The starting design was a 126-residue nanobody set against a VOC domain-containing protein from Pseudomonadota. Every structure and binding effect described here, however plausible, was computed rather than measured.

Target sequence: MEADEKINYLELPAKDLAAIKRFYQDAFDWQFVDYGDEYCAFNDGAINGGFYQADIRSSYQSGGALIVLYSKQLEQTAAKVLNHGGTIVKAIFTFPGGRRFHFSDPNGNELAVWSDK

Starting nanobody: DVQLVESGGGLVQAGGSLRLSCAASGFTLSDYMMYWGRQAPGKGREWVSGIITEDDIIAYASSVKGRFTISRDNAKNTLYLQMNNLKPEDTALYYCVKDEEVSEEDYNEENDGFYWGQGTQVTVSS

Folding the sequences together gives this model.
């Protein structure tokens, strides 16, 4: 049962859908379903989303919404990002509620991961 | 004062090996995420390898996996990169990199939270 008027779905661009699926499957265990050659849907266990084929990227610096994942082991998540073809674009920093880093997926989309640990 | 001093670069033929060293001072190397990065001529900086604090969790870029080995010697406060089976595309300035773990108020567009050494040049001839 969908929650009325709540955030329900996330969309991100990718130039190479196969590469982006491999990254999120391998690093974060996201599940994917293809809808033709130019779109794939995902579920991360908490929310649905999709990647649409386009030669653009989502940028936090340009005012795009920042998707932030939670991790109980922030450094291990950073290593998984690196091991599967992502890059760390902002090092781990502290704030009153915890710690966070930002990464770029293989398409150049910027996301973040935070932890209270 | 934090310092990172890289050494061990040089000219080597394809298929050869080099071992890079990074002498760290002003902090305990094992308390921080540490990395090797590189910058090839005319290209942006890229990550090569990282080693995570306390648990020795190790990451490698796909282009170097199986050929490069990151390690550290905590007694000497030194980070290493063993590079085997070198290829011309490995030619770059190689940097030792420390995660600073800065506070949010010190973060800005020009401070990405990494401290980079001065680098050591690796040149691989065909």
């Amino acid at each position: 049962m969908e929650a009325d008027e709540k955030i329900n779905y996330l969309e991100l661009p990718a130039k190479d859908l196969a590469a982006i699926k491999r990254f999120y499957q391998d690093a974060f265990d996201w599940q994917f379903v293809d809808y033709g050659d130019e779109y794939c849907a995902f579920n991360d266990g908490a929310i649905n989303g999709g990647f649409y084929q386009a030669d653009i990227r989502s940028s936090y610096q340009s005012g795009g919404a920042l998707i932030v994942l939670y991790s109980k082991q922030l450094e291990q998540t950073a290593a998984k990002v690196l091991n599967h073809g992502g890059t760390i674009v902002k090092a781990i920093f502290t704030f009153p509620g915890g710690r966070r880093f930002h990464f770029s997926d293989p398409n150049g989309n910027e996301l973040a991961v935070w932890s209270d640990k | 004062d934090v310092q990172l001093v890289e050494s061990g670069g040089g000219l080597v033929q394809a298929g050869g090996s080099l071992r890079l060293s990074c002498a760290a001072s002003g902090f305990t190397l094992s308390d921080y995420m540490m990395y090797w990065g590189r910058q090839a001529p005319g290209k942006g900086r890229e990550w090569v390898s990282g080693i995570i604090t306390e648990d020795d969790i190790i990451a490698y870029a796909s282009s170097v996996k199986g050929r490069f080995t990151i390690s550290r010697d905590n007694a000497k406060n030194t980070l290493y990169l063993q590079m085997n089976n070198l290829k011309p595309e490995d030619t770059a300035l190689y940097y030792c990199v420390k995660d600073e773990e800065v506070s949010e108020e010190d973060y800005n567009e020009e401070n990405d939270g990494f401290y980079w050494g001065q680098g050591t040049q690796v040149t691989v001839s065909s």

Numbering runs sequentially along each chain, with no antibody scheme. The binder's M33, Y35, W47, I52, I57 and A59 covered a target helix spanning E75 to N83. Its long CDR3 loop followed the target from I88 to F95, making backbone hydrogen bonds to A91 and T94.

## Variant 1: positions 99, 107 and 109

Were the binder to take on D to I at position 99, Y to W at 107 and E to S at 109, the predicted result would be a large loss of binding. D99 had hydrogen-bonded to the target's I92 backbone and E109 to its Q61, while Y107 lay against its K90 and F93. Isoleucine cannot make that side-chain bond, but with no reliable pose, the cause remained open.

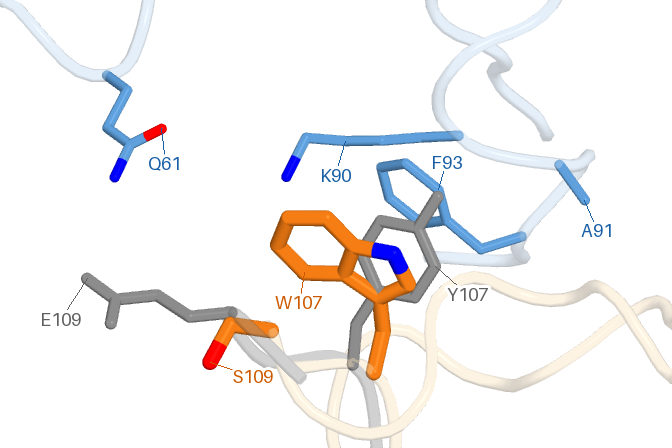
Y to W at 107 and E to S at 109, with old side chains gray, new ones orange, and target Q61, K90, A91 and F93 blue. These views use one predicted model apiece and draw its polar contacts as dashes; the text counts only contacts that most of the models share.

## Variant 2: positions 58 and 113

If tested, I to D at position 58 with G to W at 113 was expected to fall far behind the baseline, still the starting design. I58 had bonded through its backbone to target N83, and G113 had grazed target A91. The variant could not be placed confidently, perhaps because tryptophan needs far more room than glycine.

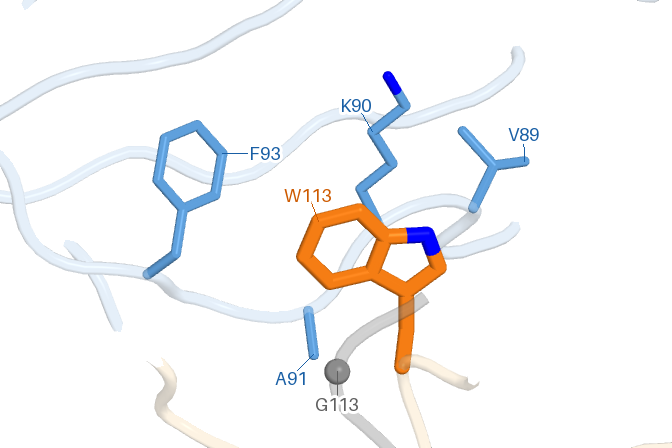
G to W at 113, near target V89, K90, A91 and F93.

## Variant 3: positions 101 and 109

E to W at position 101 and E to N at 109, compared with the baseline, produced much looser predicted binding. Although close to the like-charged target E75, binder E101 had touched the target's I92 and formed a salt bridge with its R99. Losing that bridge may have mattered, as may shortening the side chain that reached target Q61. No dependable pose emerged.

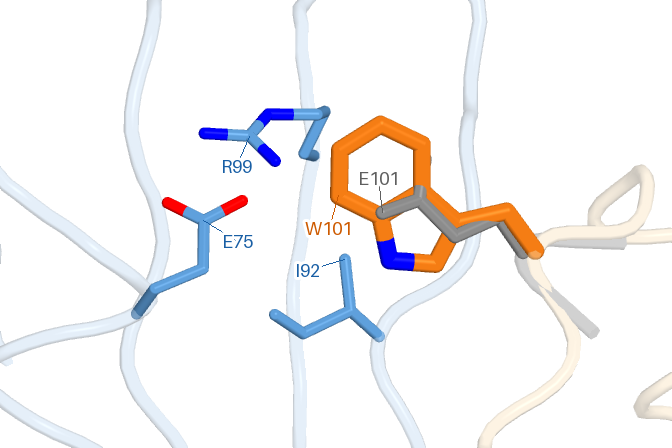
E to W at 101, beside target E75, I92 and R99.

## Variant 4: positions 33, 99 and 102

Computed affinity following M to A at position 33, D to Y at 99 and V to T at 102 turned out far lower. M33 had rested on target E75 and A78, while D99 and V102 bonded to the target backbone at I92 and T94. Tyrosine may have crowded that stretch, though the pose was too uncertain to tell.

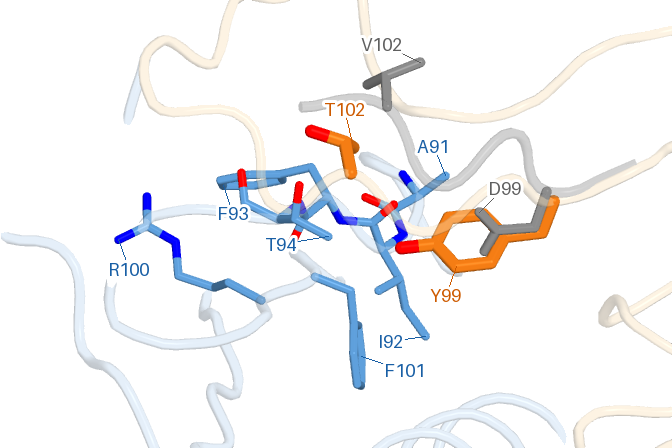
D to Y at 99 and V to T at 102, overlaid on the earlier pose near target A91 to T94.

## Variant 5: positions 52 and 104

Giving the binder I to L at position 52 and E to Y at 104 resulted in improved predicted binding. L52 kept contact with target A79 but let go of E75. Y104 preserved the backbone bond to target T94 and the contacts with F93 and F95, and also reached P96. An aromatic ring plausibly suits this nonpolar patch better than a carboxylate, although neither substitution was tried alone. Both entered the baseline.

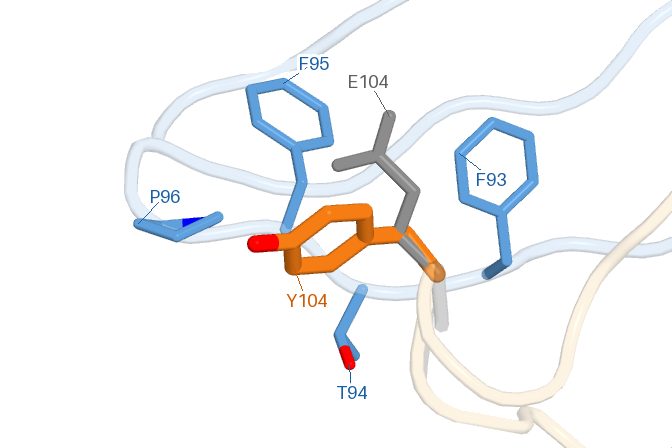
E to Y at 104, with target F93, T94, F95 and P96.

## Variant 6: position 57

If tested, I to Q at position 57 was expected to come out behind the baseline. Isoleucine had leaned on target E75 and Q76, whereas glutamine only brushed Q76. Even polar residues have hydrocarbon stems, and a branched nonpolar side chain probably fitted these better.

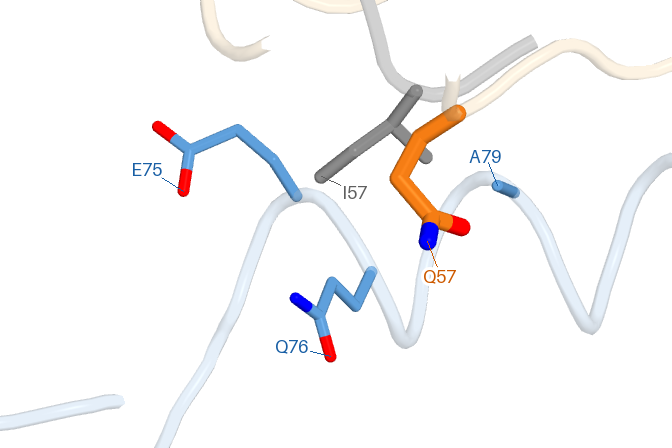
I to Q at 57, beside target E75, Q76 and A79.

## Variant 7: position 102

V to W at position 102, compared with the baseline, produced tighter modelled binding. Valine had offered just a backbone bond to target T94. Tryptophan kept it, settled against target K90, A91 and F93, and hydrogen-bonded to the backbone of A91 and I92. Its broad ring system, carrying a hydrogen-bond donor, seemed well matched to this mix of nonpolar surface and exposed backbone.

Elsewhere, binder Y107 reached target H102, and the backbones of binder E109 and N111 bonded to target K90. Binder D99 lost its bond to target I92, and E101 lost both its I92 contact and its salt bridge. W102 was carried forward.

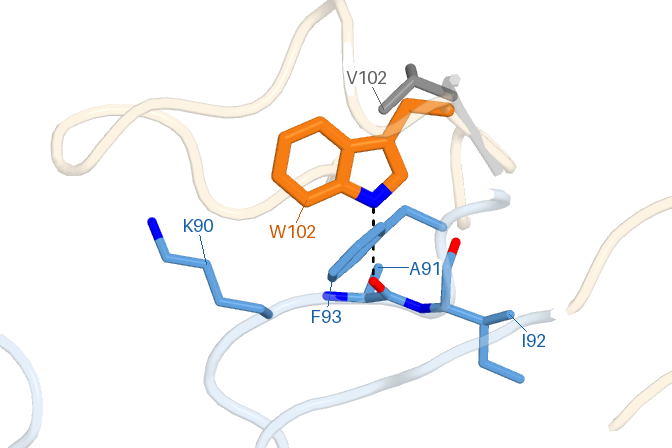
V to W at 102, with target K90, A91, I92 and F93.

## Variant 8: positions 59 and 114

Predicted affinity following A to N at position 59 and F to V at 114 turned out much lower. A59 had nestled against target A79 and L82, and F114 against target I88 and A91. No trustworthy pose resulted, but adding a polar group at one nonpolar contact and shrinking another could each have been costly.

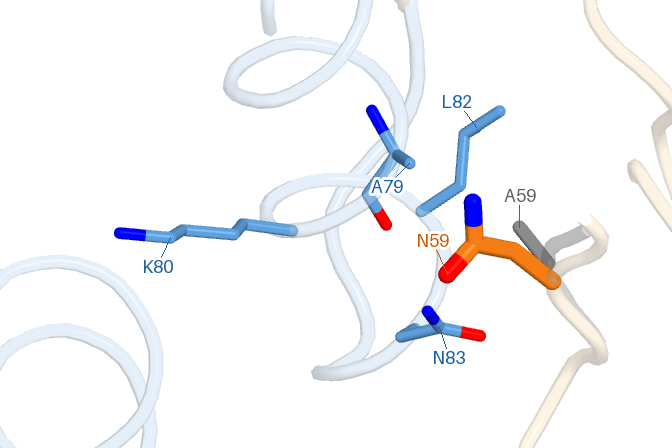
A to N at 59, overlaid on the earlier pose near target A79, K80, L82 and N83.

## Variant 9: positions 99, 109 and 112

Were the binder to adopt D to Y at position 99, E to T at 109 and D to M at 112, the computed result would be a steep loss of binding. In the baseline, D99 only skimmed target A91 and I92, E109 engaged target Q61 and K90, and D112 paired backbones with target A91. Tyrosine at 99 again accompanied an unresolved pose, though its own share was unknown.

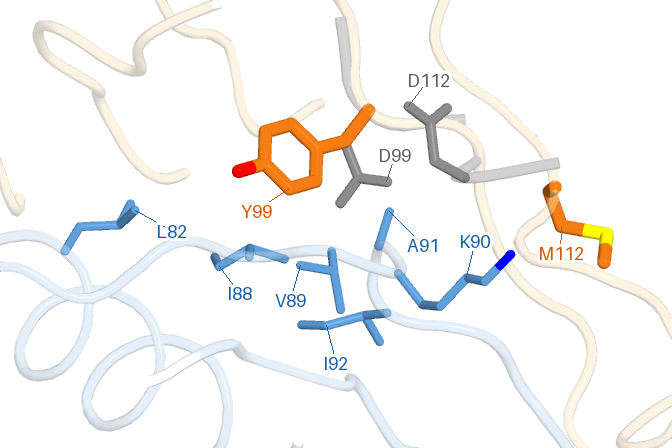
D to M at 112 and D to Y at 99, overlaid on the earlier pose near target I88 to I92.

## Variant 10: positions 57 and 104

In a test, I to V at position 57 with Y to H at 104 was expected to trail the baseline badly. I57 had touched target Q76, and Y104 had covered target F93, F95 and P96. The smaller, more polar histidine may have served that patch poorly, but there was no reliable pose to check.

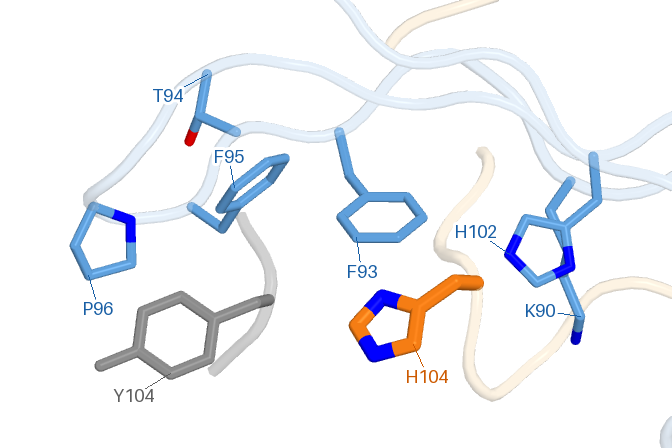
Y to H at 104, overlaid on the earlier pose near target F93 to P96.

## Variant 11: positions 33, 103 and 104

M to N at position 33, S to I at 103 and Y to E at 104 produced looser predicted binding than the baseline. M33 had by now rested on target I92, which N33 only grazed, and position 103 stayed peripheral. Restoring glutamate at 104 gave up target P96, consistent with a preference for tyrosine. Binder F114 gained contact with target K90, apparently too little to compensate.

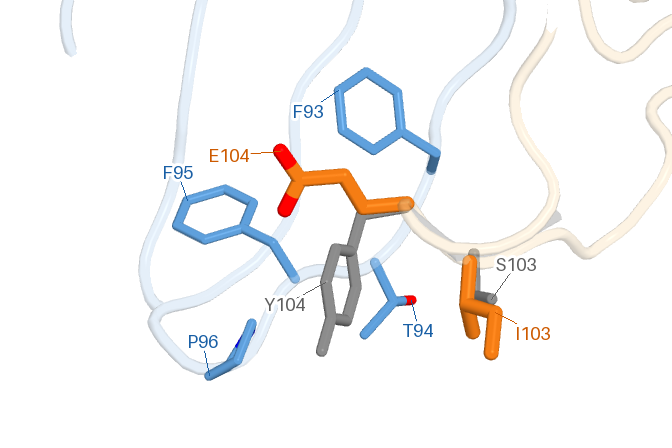
Y to E at 104 and S to I at 103, with target F93 to P96.

## Variant 12: positions 53 and 59

Modelled affinity following T to Y at position 53 and A to N at 59 turned out far lower. T53 had lain at the fringe of target E75, and A59 against target A79 and L82. As in variant 8, a binder carrying N59 could not be placed reliably, suggesting that this spot favors something small and nonpolar.

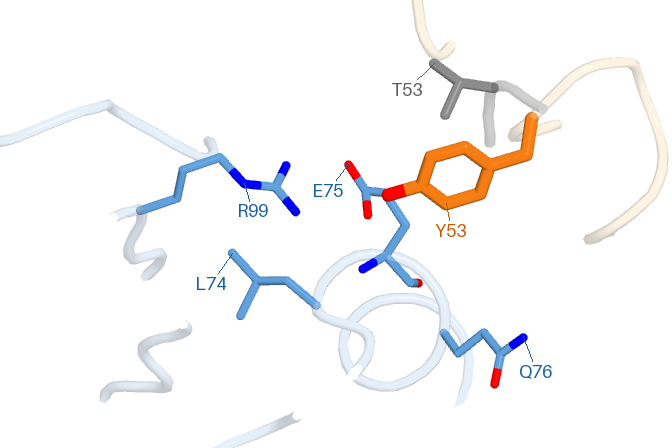
T to Y at 53, overlaid on the earlier pose near target L74, E75, Q76 and R99.

## Variant 13: position 104

Giving the binder Y to T at position 104 resulted in a large predicted loss of binding. This substitution alone left the pose uncertain. Threonine is short and branched, and probably could not span target F93, F95 and P96 as tyrosine had, or even match the reach of glutamate.

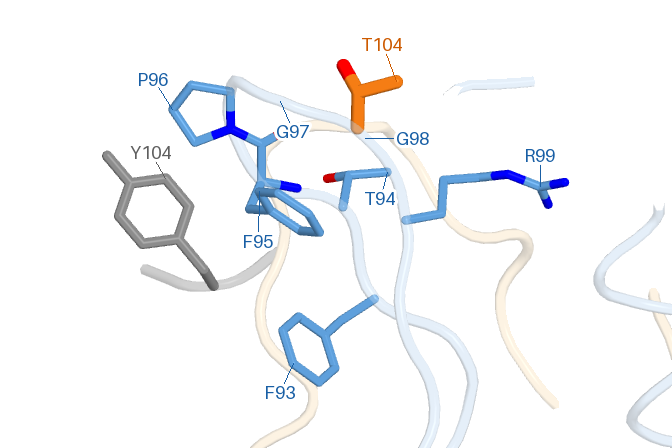
Y to T at 104, overlaid on the earlier pose near target F93 to P96.

## Variant 14: position 103

If tested, S to E at position 103 was expected to finish far behind the baseline. Neither residue made much contact with the target, but the neighbors suffered. Binder W102 no longer lay against target A91, Y104 lost target P96, and Y107 lost target H102. Serine may therefore have helped indirectly, by supporting the loop's shape.

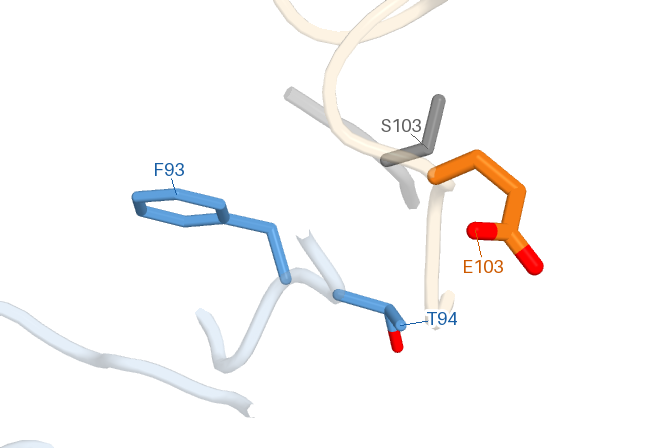
S to E at 103, beside target F93 and T94.

## Variant 15: positions 110 and 112

E to R at position 110 and D to G at 112, compared with the baseline, produced much looser computed binding. E110 had brushed target K90, and D112 had made a backbone bond to target A91. Arginine might repel the lysine and glycine might slacken the loop, but no clear pose distinguished these possibilities.

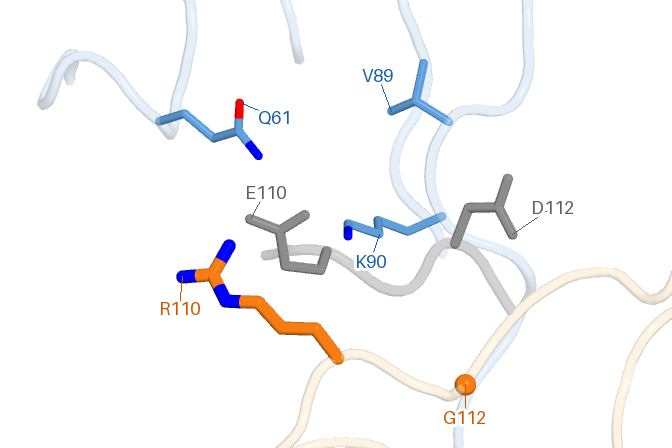
D to G at 112 and E to R at 110, overlaid on the earlier pose near target Q61, V89 and K90.

## Variant 16: positions 33, 57 and 99

Predicted affinity following M to A at position 33, I to V at 57 and D to Q at 99 turned out much higher. A33 gave up steady target contact, V57 stayed on target Q76, and Q99 settled against target A91, which aspartate had only skimmed. A longer, neutral side chain may suit that spot, but the credit could not be divided. All three were kept, including two seen earlier in unsuccessful combinations.

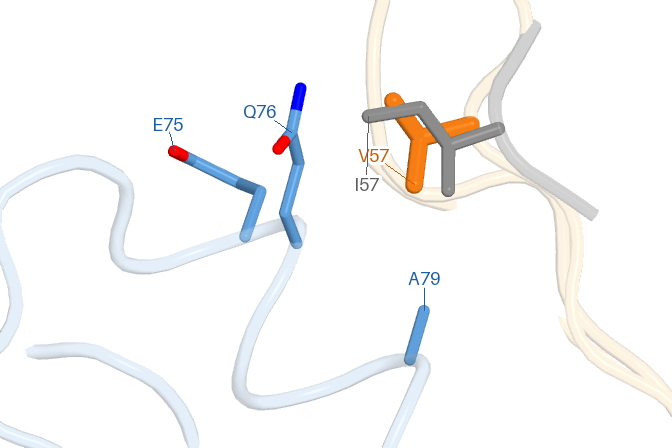
I to V at 57, beside target E75, Q76 and A79.

## The resulting design

Variant 16 was the best overall, predicted to bind far better than the start. It carried A33, L52, V57, Q99, W102 and Y104.

Final nanobody: DVQLVESGGGLVQAGGSLRLSCAASGFTLSDYAMYWGRQAPGKGREWVSGILTEDDVIAYASSVKGRFTISRDNAKNTLYLQMNNLKPEDTALYYCVKQEEWSYEDYNEENDGFYWGQGTQVTVSS

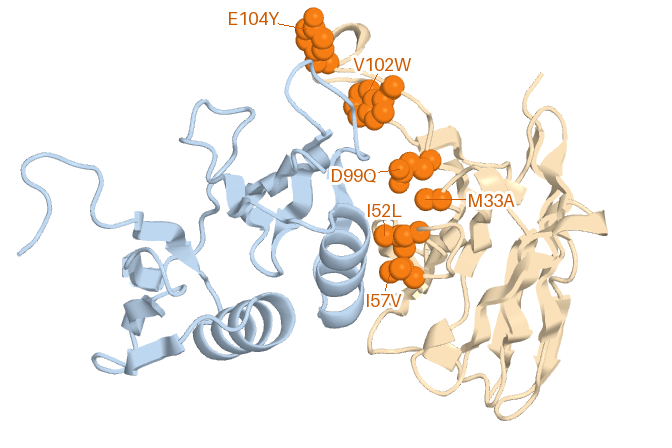
The final complex, with the target pale blue, the binder pale orange and side chains that differ from the start as orange spheres.

## What this target wants

The predictions favored large aromatics in CDR3: W102 against target K90, A91 and F93, and Y104 across target F93, F95 and P96. Binder Y107 and F114 extended that cover, with backbone bonds to target K90, A91 and T94 securing the loop. On the target helix, the favored design used binder Y35 and W47 alongside nonpolar L52, V57 and a small A59. Glutamine at binder position 99 and alanine at 33 belonged to the best combination.

The clearest things to avoid in the binder were glutamine at 57, glutamate at 103 and threonine at 104, each unfavorable alone. Asparagine at 59, tyrosine at 99 and replacements at 109 or 112 also fared poorly in the predictions, but were only ever tried alongside other substitutions.